Nanobody substitutions against a Bacillaceae histidine kinase

A site made of both helices and loops poses a mixed chemical problem: a binder has to cover hydrophobic side chains while leaving nearby charges and backbone groups with partners or access to water. The target here is a histidine kinase from Bacillaceae, possibly a single domain of it, and the binder is a 116-residue nanobody. Every structure and binding outcome below is computed rather than measured.

Target sequence: MSTFHQQAAEFKPTLQVVFESKLDEFRMLGFDTVSEDDLWECLVKTIWRKKEDEPRLFQLVEDILSLTVNDYMNYIRIEAFKSPAWQFGESV

Starting nanobody: QLQLVESGGGLVQAGGSLRLSCTASGSFVLMGWFRQGPGKEREFVAKIFVYNGDFYYVDSVKGRFTISRDNAKNTLYLQMNSLKSEDTAVYYCAAEKGVFTSSPYWGKGTRVTVSS

Predicted starting complex, target first:
Amino acid sequence: MSTFHQQAAEFKPTLQVVFESKLDEFRMLGFDTVSEDDLWECLVKTIWRKKEDEPRLFQLVEDILSLTVNDYMNYIRIEAFKSPAWQFGESV
Amino acid sequence: QLQLVESGGGLVQAGGSLRLSCTASGSFVLMGWFRQGPGKEREFVAKIFVYNGDFYYVDSVKGRFTISRDNAKNTLYLQMNSLKSEDTAVYYCAAEKGVFTSSPYWGKGTRVTVSS
């Protein structure tokens, strides 16, 4: 009936402080254009993509805290490459 | 409400230069320029990743066009030098917010006409 990330969404009120901490980390490193929704979508499309079990709070906290700026940059670059509009133009 | 507003298009002789601007009303992770020439499909011109400034060009404009961004003004630029008649097109600013859903955010375009 529900996917992993749909069930994980029920933990969002509890996870809010964890996301705020991660967003502060990103902003301190110069990534101030990233929102909570952006991080959520990244997790859904990467770490949580193939998970089929019921989410546990400590697992979700670990997943959010383990996400690095480099992981997010790689996610964005992969998404751009998959996009018909943006997949061109790679240079040195 | 996220918006992209282009400016700087116009009529220029071959060999000339123009600088296009695109001012964003919100934050994006990827910005770029596309163009659509008469009777042609819209084509990629250049992109820049906002986080680290990595940039990429279509081969036909390498060495002639330069993409850049002013973070303080939230403005994307395209410096076009050594313009050719085949550069004649409507130039569109495009951007992605961080969720690649169905299509980029698009500006309404600015016309560039290169006369011989």

Numbering is sequential along each chain, with no antibody scheme applied, and residues belong to the nanobody unless marked as the target's. Each round modifies the template, meaning the best design so far, and is compared with it.

In round 1, as a result of V50→W + N52→F, predicted affinity rises. N52 only grazes target M73 and R77, whereas F52 rests against target F31, N70 and M73. Position 50 has no steady contact before or after. Covering a largely hydrophobic patch with a ring is a plausible reason for the gain, though neither substitution is tested alone. Both enter the template.

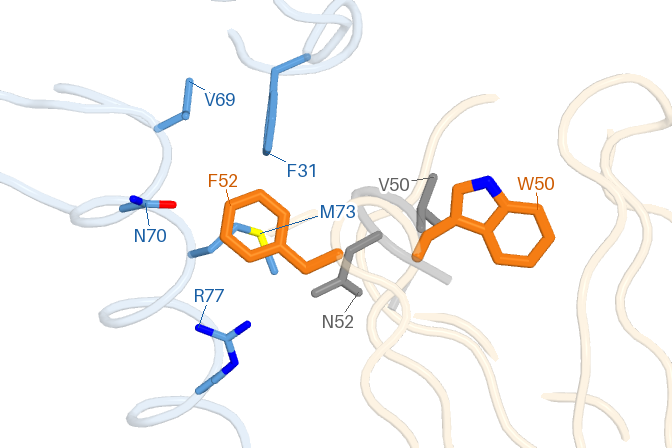
V50→W + N52→F near target F31, N70, M73 and R77, with old side chains in gray, new ones in orange and target residues in blue. Dashes in these pictures mark polar contacts in a single prediction; only those that persist from model to model count as bonds in the text.

Round 2 tries L30→F, which in silico should lower affinity. L30 lies against target W86. The phenylalanine also reaches target I76 and A80, but the pose shifts, V29 leaves target I76, and K47 loses its hydrogen bond to the backbone of target W86. The ring seems to make room for itself at its neighbors' expense. L30 stays.

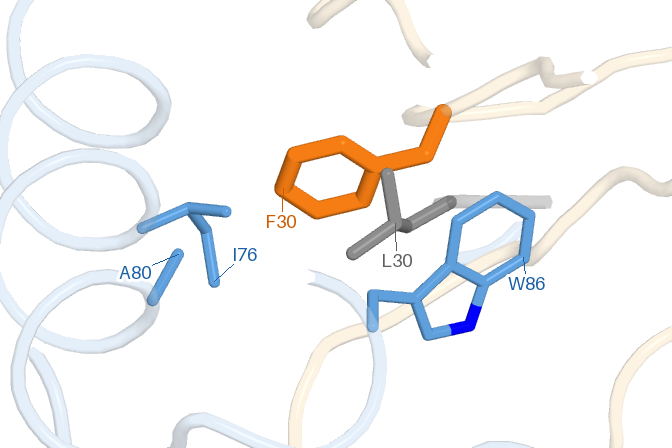
L30→F with target I76, A80 and W86.

In the F55→M + A95→L variant of round 3, modelled binding is stronger than in the template. F55 leans on target V92, while M55 only skims target E90, S91 and V92. Position 95 hardly meets target W86 with either side chain. Elsewhere, Y51 trades a hydrogen bond with target T33 for one with the backbone of target L29. The local contacts do not explain the gain, but the pair is carried forward.

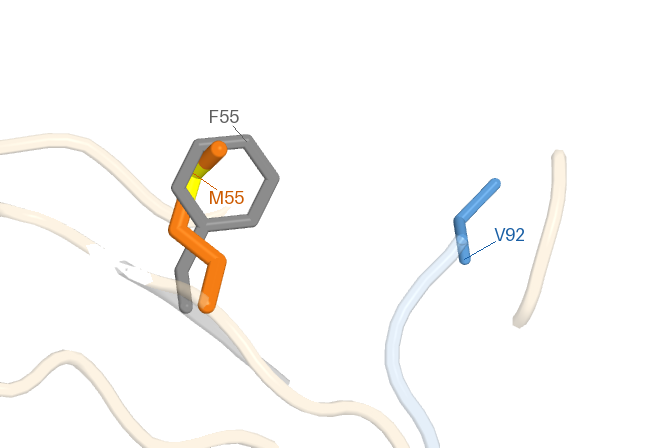
F55→M with target V92.

Round 4 brings V29→P, and the predicted consequence for complex formation is a gain. Valine touches target I76, and proline adds target F31 and M73. Nearby, the S27 backbone forms hydrogen bonds to target D32 and T33, and F28 settles against target T33. Proline restricts backbone rotation, so it may hold this loop in a shape that suits the site. P29 joins the template.

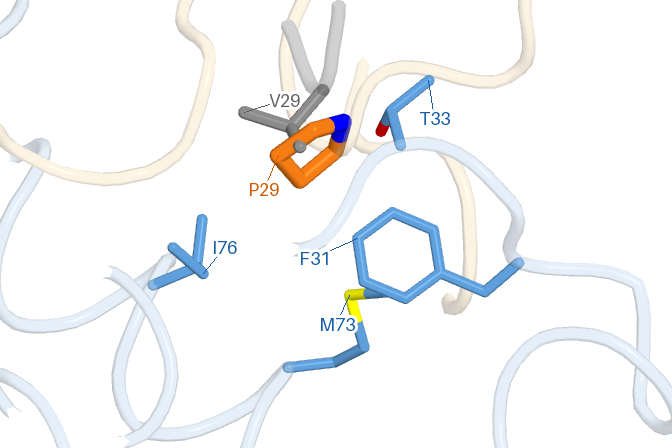
V29→P with target F31, T33, M73 and I76.

With M55→F in round 5, computed affinity falls. The light contacts of M55 with target E90, S91 and V92 give way to no steady contact, and W50 loses the contacts it has by now with target G30 and M73. This reversal isolates a preference for methionine over phenylalanine, perhaps an indirect effect of its flexibility. M55 is retained.

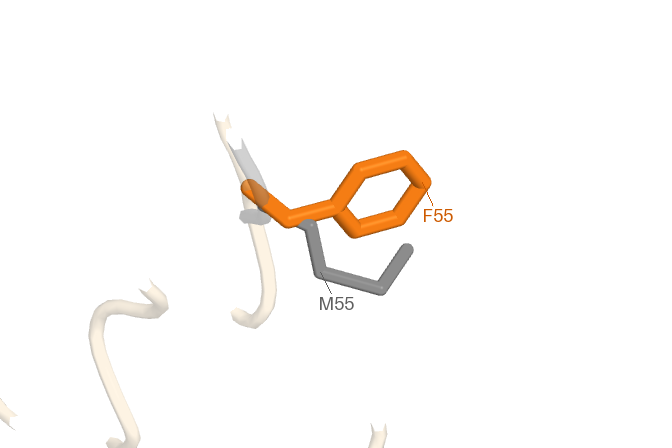
M55→F, with no target residue close enough to be drawn.

Round 6 tests E96→S, which is expected to lower affinity sharply. E96 both touches target W86 and hydrogen-bonds to it, while serine keeps only the touch. Farther off, the salt bridge between K62 and target E90 disappears. Serine is probably too short to accept a hydrogen bond from the indole as a carboxylate can. The template keeps E96.

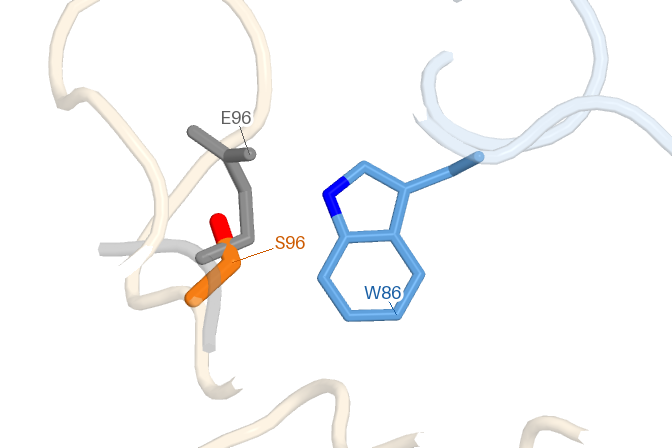
E96→S with target W86.

In the S27→N + F100→K variant of round 7, predicted binding is far weaker than in the template. N27 preserves the backbone hydrogen bonds to target D32 and T33 and adds a bond to the backbone of target G30. F100 covers target I76, E79, A80, S83 and W86, but K100 finds no stable partner, and the pose moves. Losing the aromatic cover is the likelier cause, although the two effects cannot be separated. Neither substitution is kept.

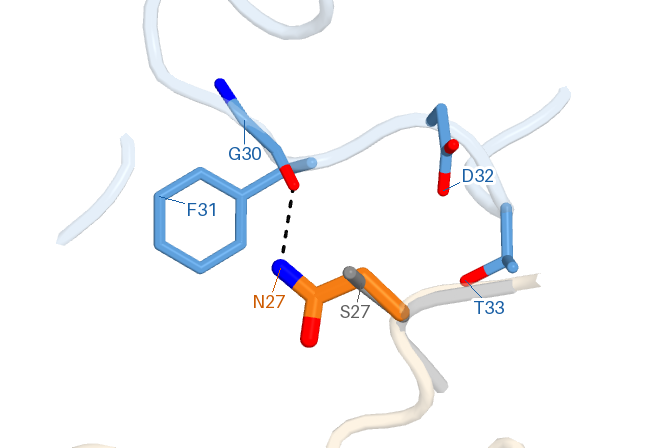
S27→N with target G30, F31, D32 and T33.

Round 8 pairs L30→I + W50→Y, and the computed consequence is a large loss of affinity. I30 keeps target W86 and adds target I76. W50 spans target G30, F31 and M73, of which Y50 reaches only F31. Branching nearer the backbone at position 30, a smaller ring at position 50, or both may spoil the fit. The template is unchanged.

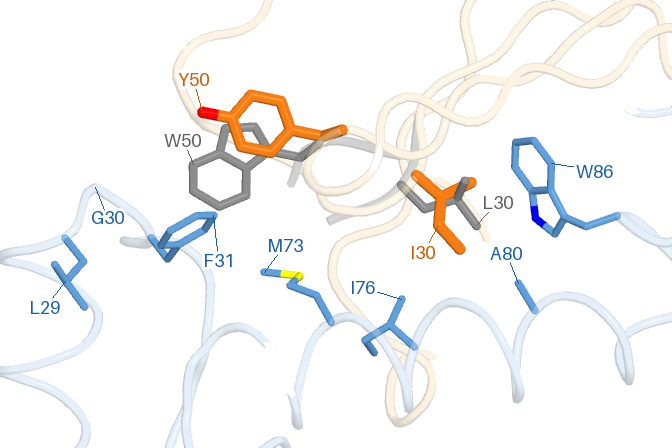
L30→I + W50→Y with target G30, F31, M73, I76 and W86.

As a result of Y56→N + G98→A in round 9, predicted affinity drops steeply. Y56 lies across target F81, G89, E90 and S91, and N56 holds none of them. G98 brushes target D38, Y72, Y75 and I76, whereas A98 presses on the first two. K47 and F49 also lose target F81. Removing the broad tyrosine ring probably loosens this region, though the added methyl group may contribute. The pair is dropped.

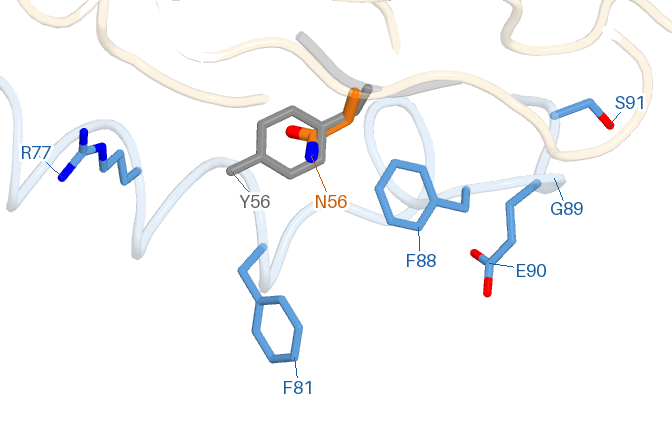
Y56→N with target F81, G89, E90 and S91.

Round 10 makes K47→I, which in silico should greatly reduce affinity. Lysine rests on target F81 and W86 and hydrogen-bonds to the backbone of target W86 and F88. Isoleucine touches those last two residues, but its side chain has no donor for their carbonyls. Hydrophobic contact appears unable to replace these bonds, so K47 remains.

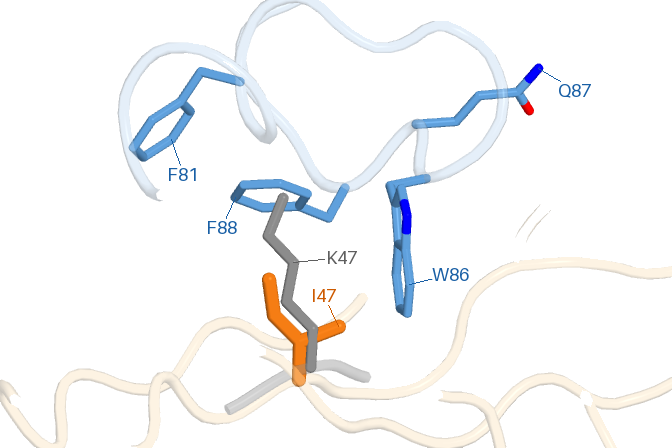
K47→I with target F81, W86, Q87 and F88.

In the F28→T variant of round 11, modelled binding is much weaker than in the template. F28 sits against target T33, which threonine scarcely reaches. The S27 backbone also loses its hydrogen bond to target D32, and P29 leaves target F31. This suggests that the ring supports the surrounding loop as well as making its own contact. F28 is kept.

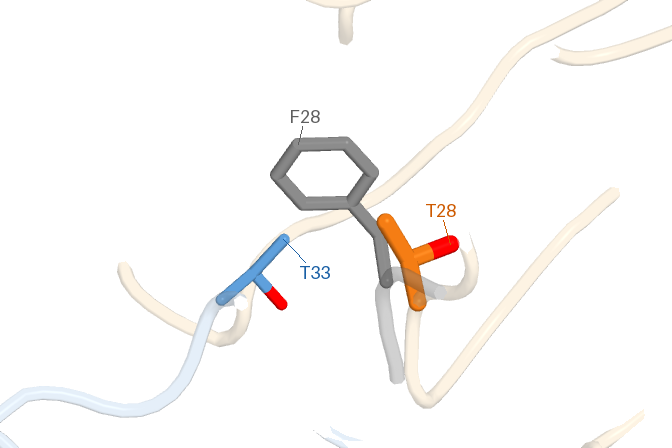
F28→T with target T33.

Round 12 combines P29→W + Y51→R, and the predicted effect on complex formation is a large loss. In the template, P29 contacts target F31, M73 and I76, and Y51 contacts target V69, N70 and M73. The variant cannot be placed reliably on the target, so its contacts are unknown. Extra bulk and a new charge could each disrupt this mostly hydrophobic patch. Both are discarded.

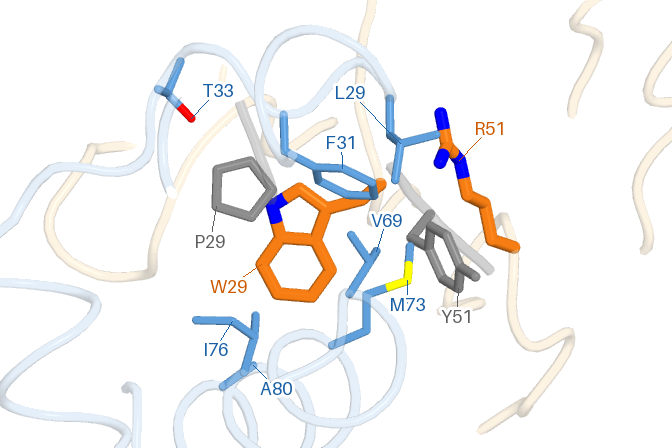
P29→W + Y51→R with target F31, V69, M73 and I76.

Following G26→S + G32→A in round 13, computed affinity declines. Position 26 stays at the fringe of target D32 and T33. A32 meets target W86 more firmly than glycine does, while K47 stops packing against that tryptophan and F34 leaves target A85. K97 gains a salt bridge with target D38. Crowding around target W86 may outweigh that gain, though a cost from S26 cannot be excluded. Both glycines stay.

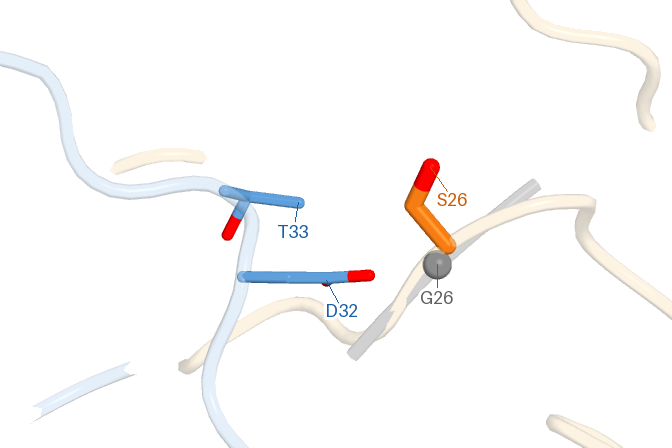
G26→S with target D32 and T33.

Round 14 tries L95→A, which in silico should raise affinity. Neither side chain has much contact with target W86, so the effect looks indirect. K97 gains contact with target T33 and a salt bridge with target D38, and Y51 picks up target F31 as P29 releases it. The reversal suggests that leucine was not the source of the gain in round 3. A95 returns to the template.

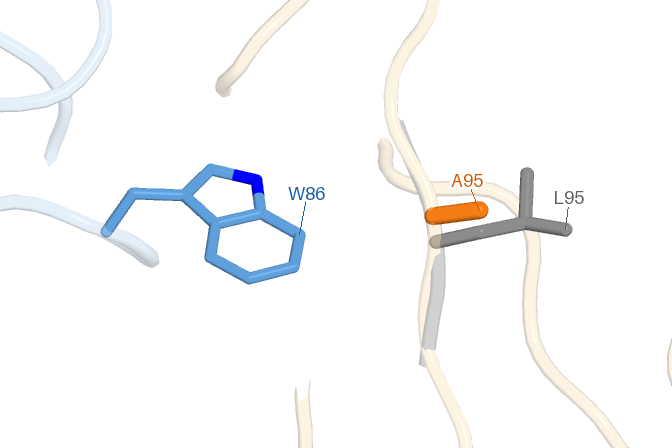
L95→A with target W86.

In the K47→W + F52→Y variant of round 15, binding is predicted to be far weaker than in the template. W47 touches target F81, W86 and F88 but lacks the lysine's hydrogen bonds to the target backbone. Y52 keeps target M73 and R77, loses target N74 and forms hydrogen bonds to target N70. The parallel with round 10 points to the missing lysine, without showing what Y52 would do alone. Neither is adopted.

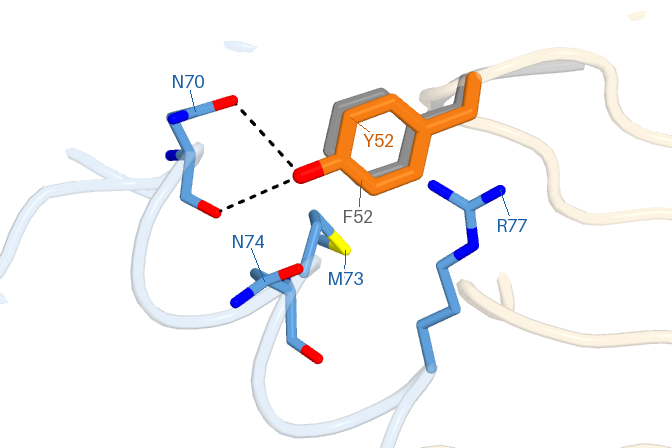
F52→Y with target N70, M73, N74 and R77.

Round 16 introduces G32→L, and the modelled consequence is a large loss of affinity. Leucine presses on target W86, which glycine only just reaches. The pose shifts, F34 loses target A85 and W86, and F44 loses target F88. Together with round 13, this suggests that glycine leaves space the tryptophan needs. G32 stays.

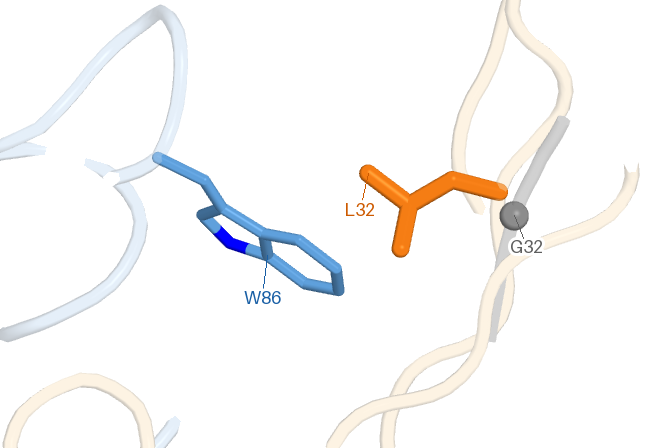
G32→L with target W86.

The best design overall is the template from round 14. It differs from the start by V29→P + V50→W + N52→F + F55→M and is predicted to bind far better, with a confidently modelled interface.

Final nanobody: QLQLVESGGGLVQAGGSLRLSCTASGSFPLMGWFRQGPGKEREFVAKIFWYFGDMYYVDSVKGRFTISRDNAKNTLYLQMNSLKSEDTAVYYCAAEKGVFTSSPYWGKGTRVTVSS

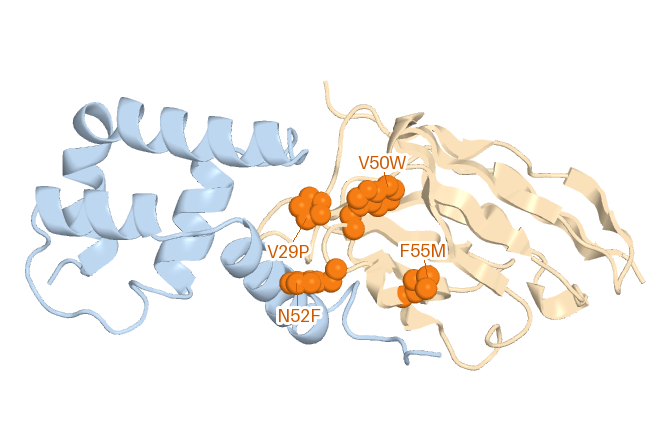
The whole final complex, with the target in pale blue, the nanobody in pale orange and side chains that differ from the start as orange spheres.

The predictions favor a binder that surrounds target W86 without crowding it, using L30, F34, A94 and P104 and leaving glycine at position 32. They favor lysine at 47, which hydrogen-bonds to the target backbone, and glutamate over serine at 96, although the glutamate's hydrogen bond is absent from the final model. Around target M73, I76 and F81, the preferred surface is proline at 29 with aromatic side chains at 49 to 52 and 56. Phenylalanine at 28, methionine at 55 and alanine at 95 each beat the alternative tried, while D54, K62 and K97 pair with target R77, E90 and D38, respectively.

The predictions disfavor extra bulk at 30 or 32 and hydrophobic replacements for K47. On the less certain evidence of paired substitutions, they also disfavor tryptophan at 29 and exchanging the rings at 51, 56 or 100 for charged or small polar side chains, even though F100 has no steady contact in the final model. A new contact tends not to pay when it displaces those around it.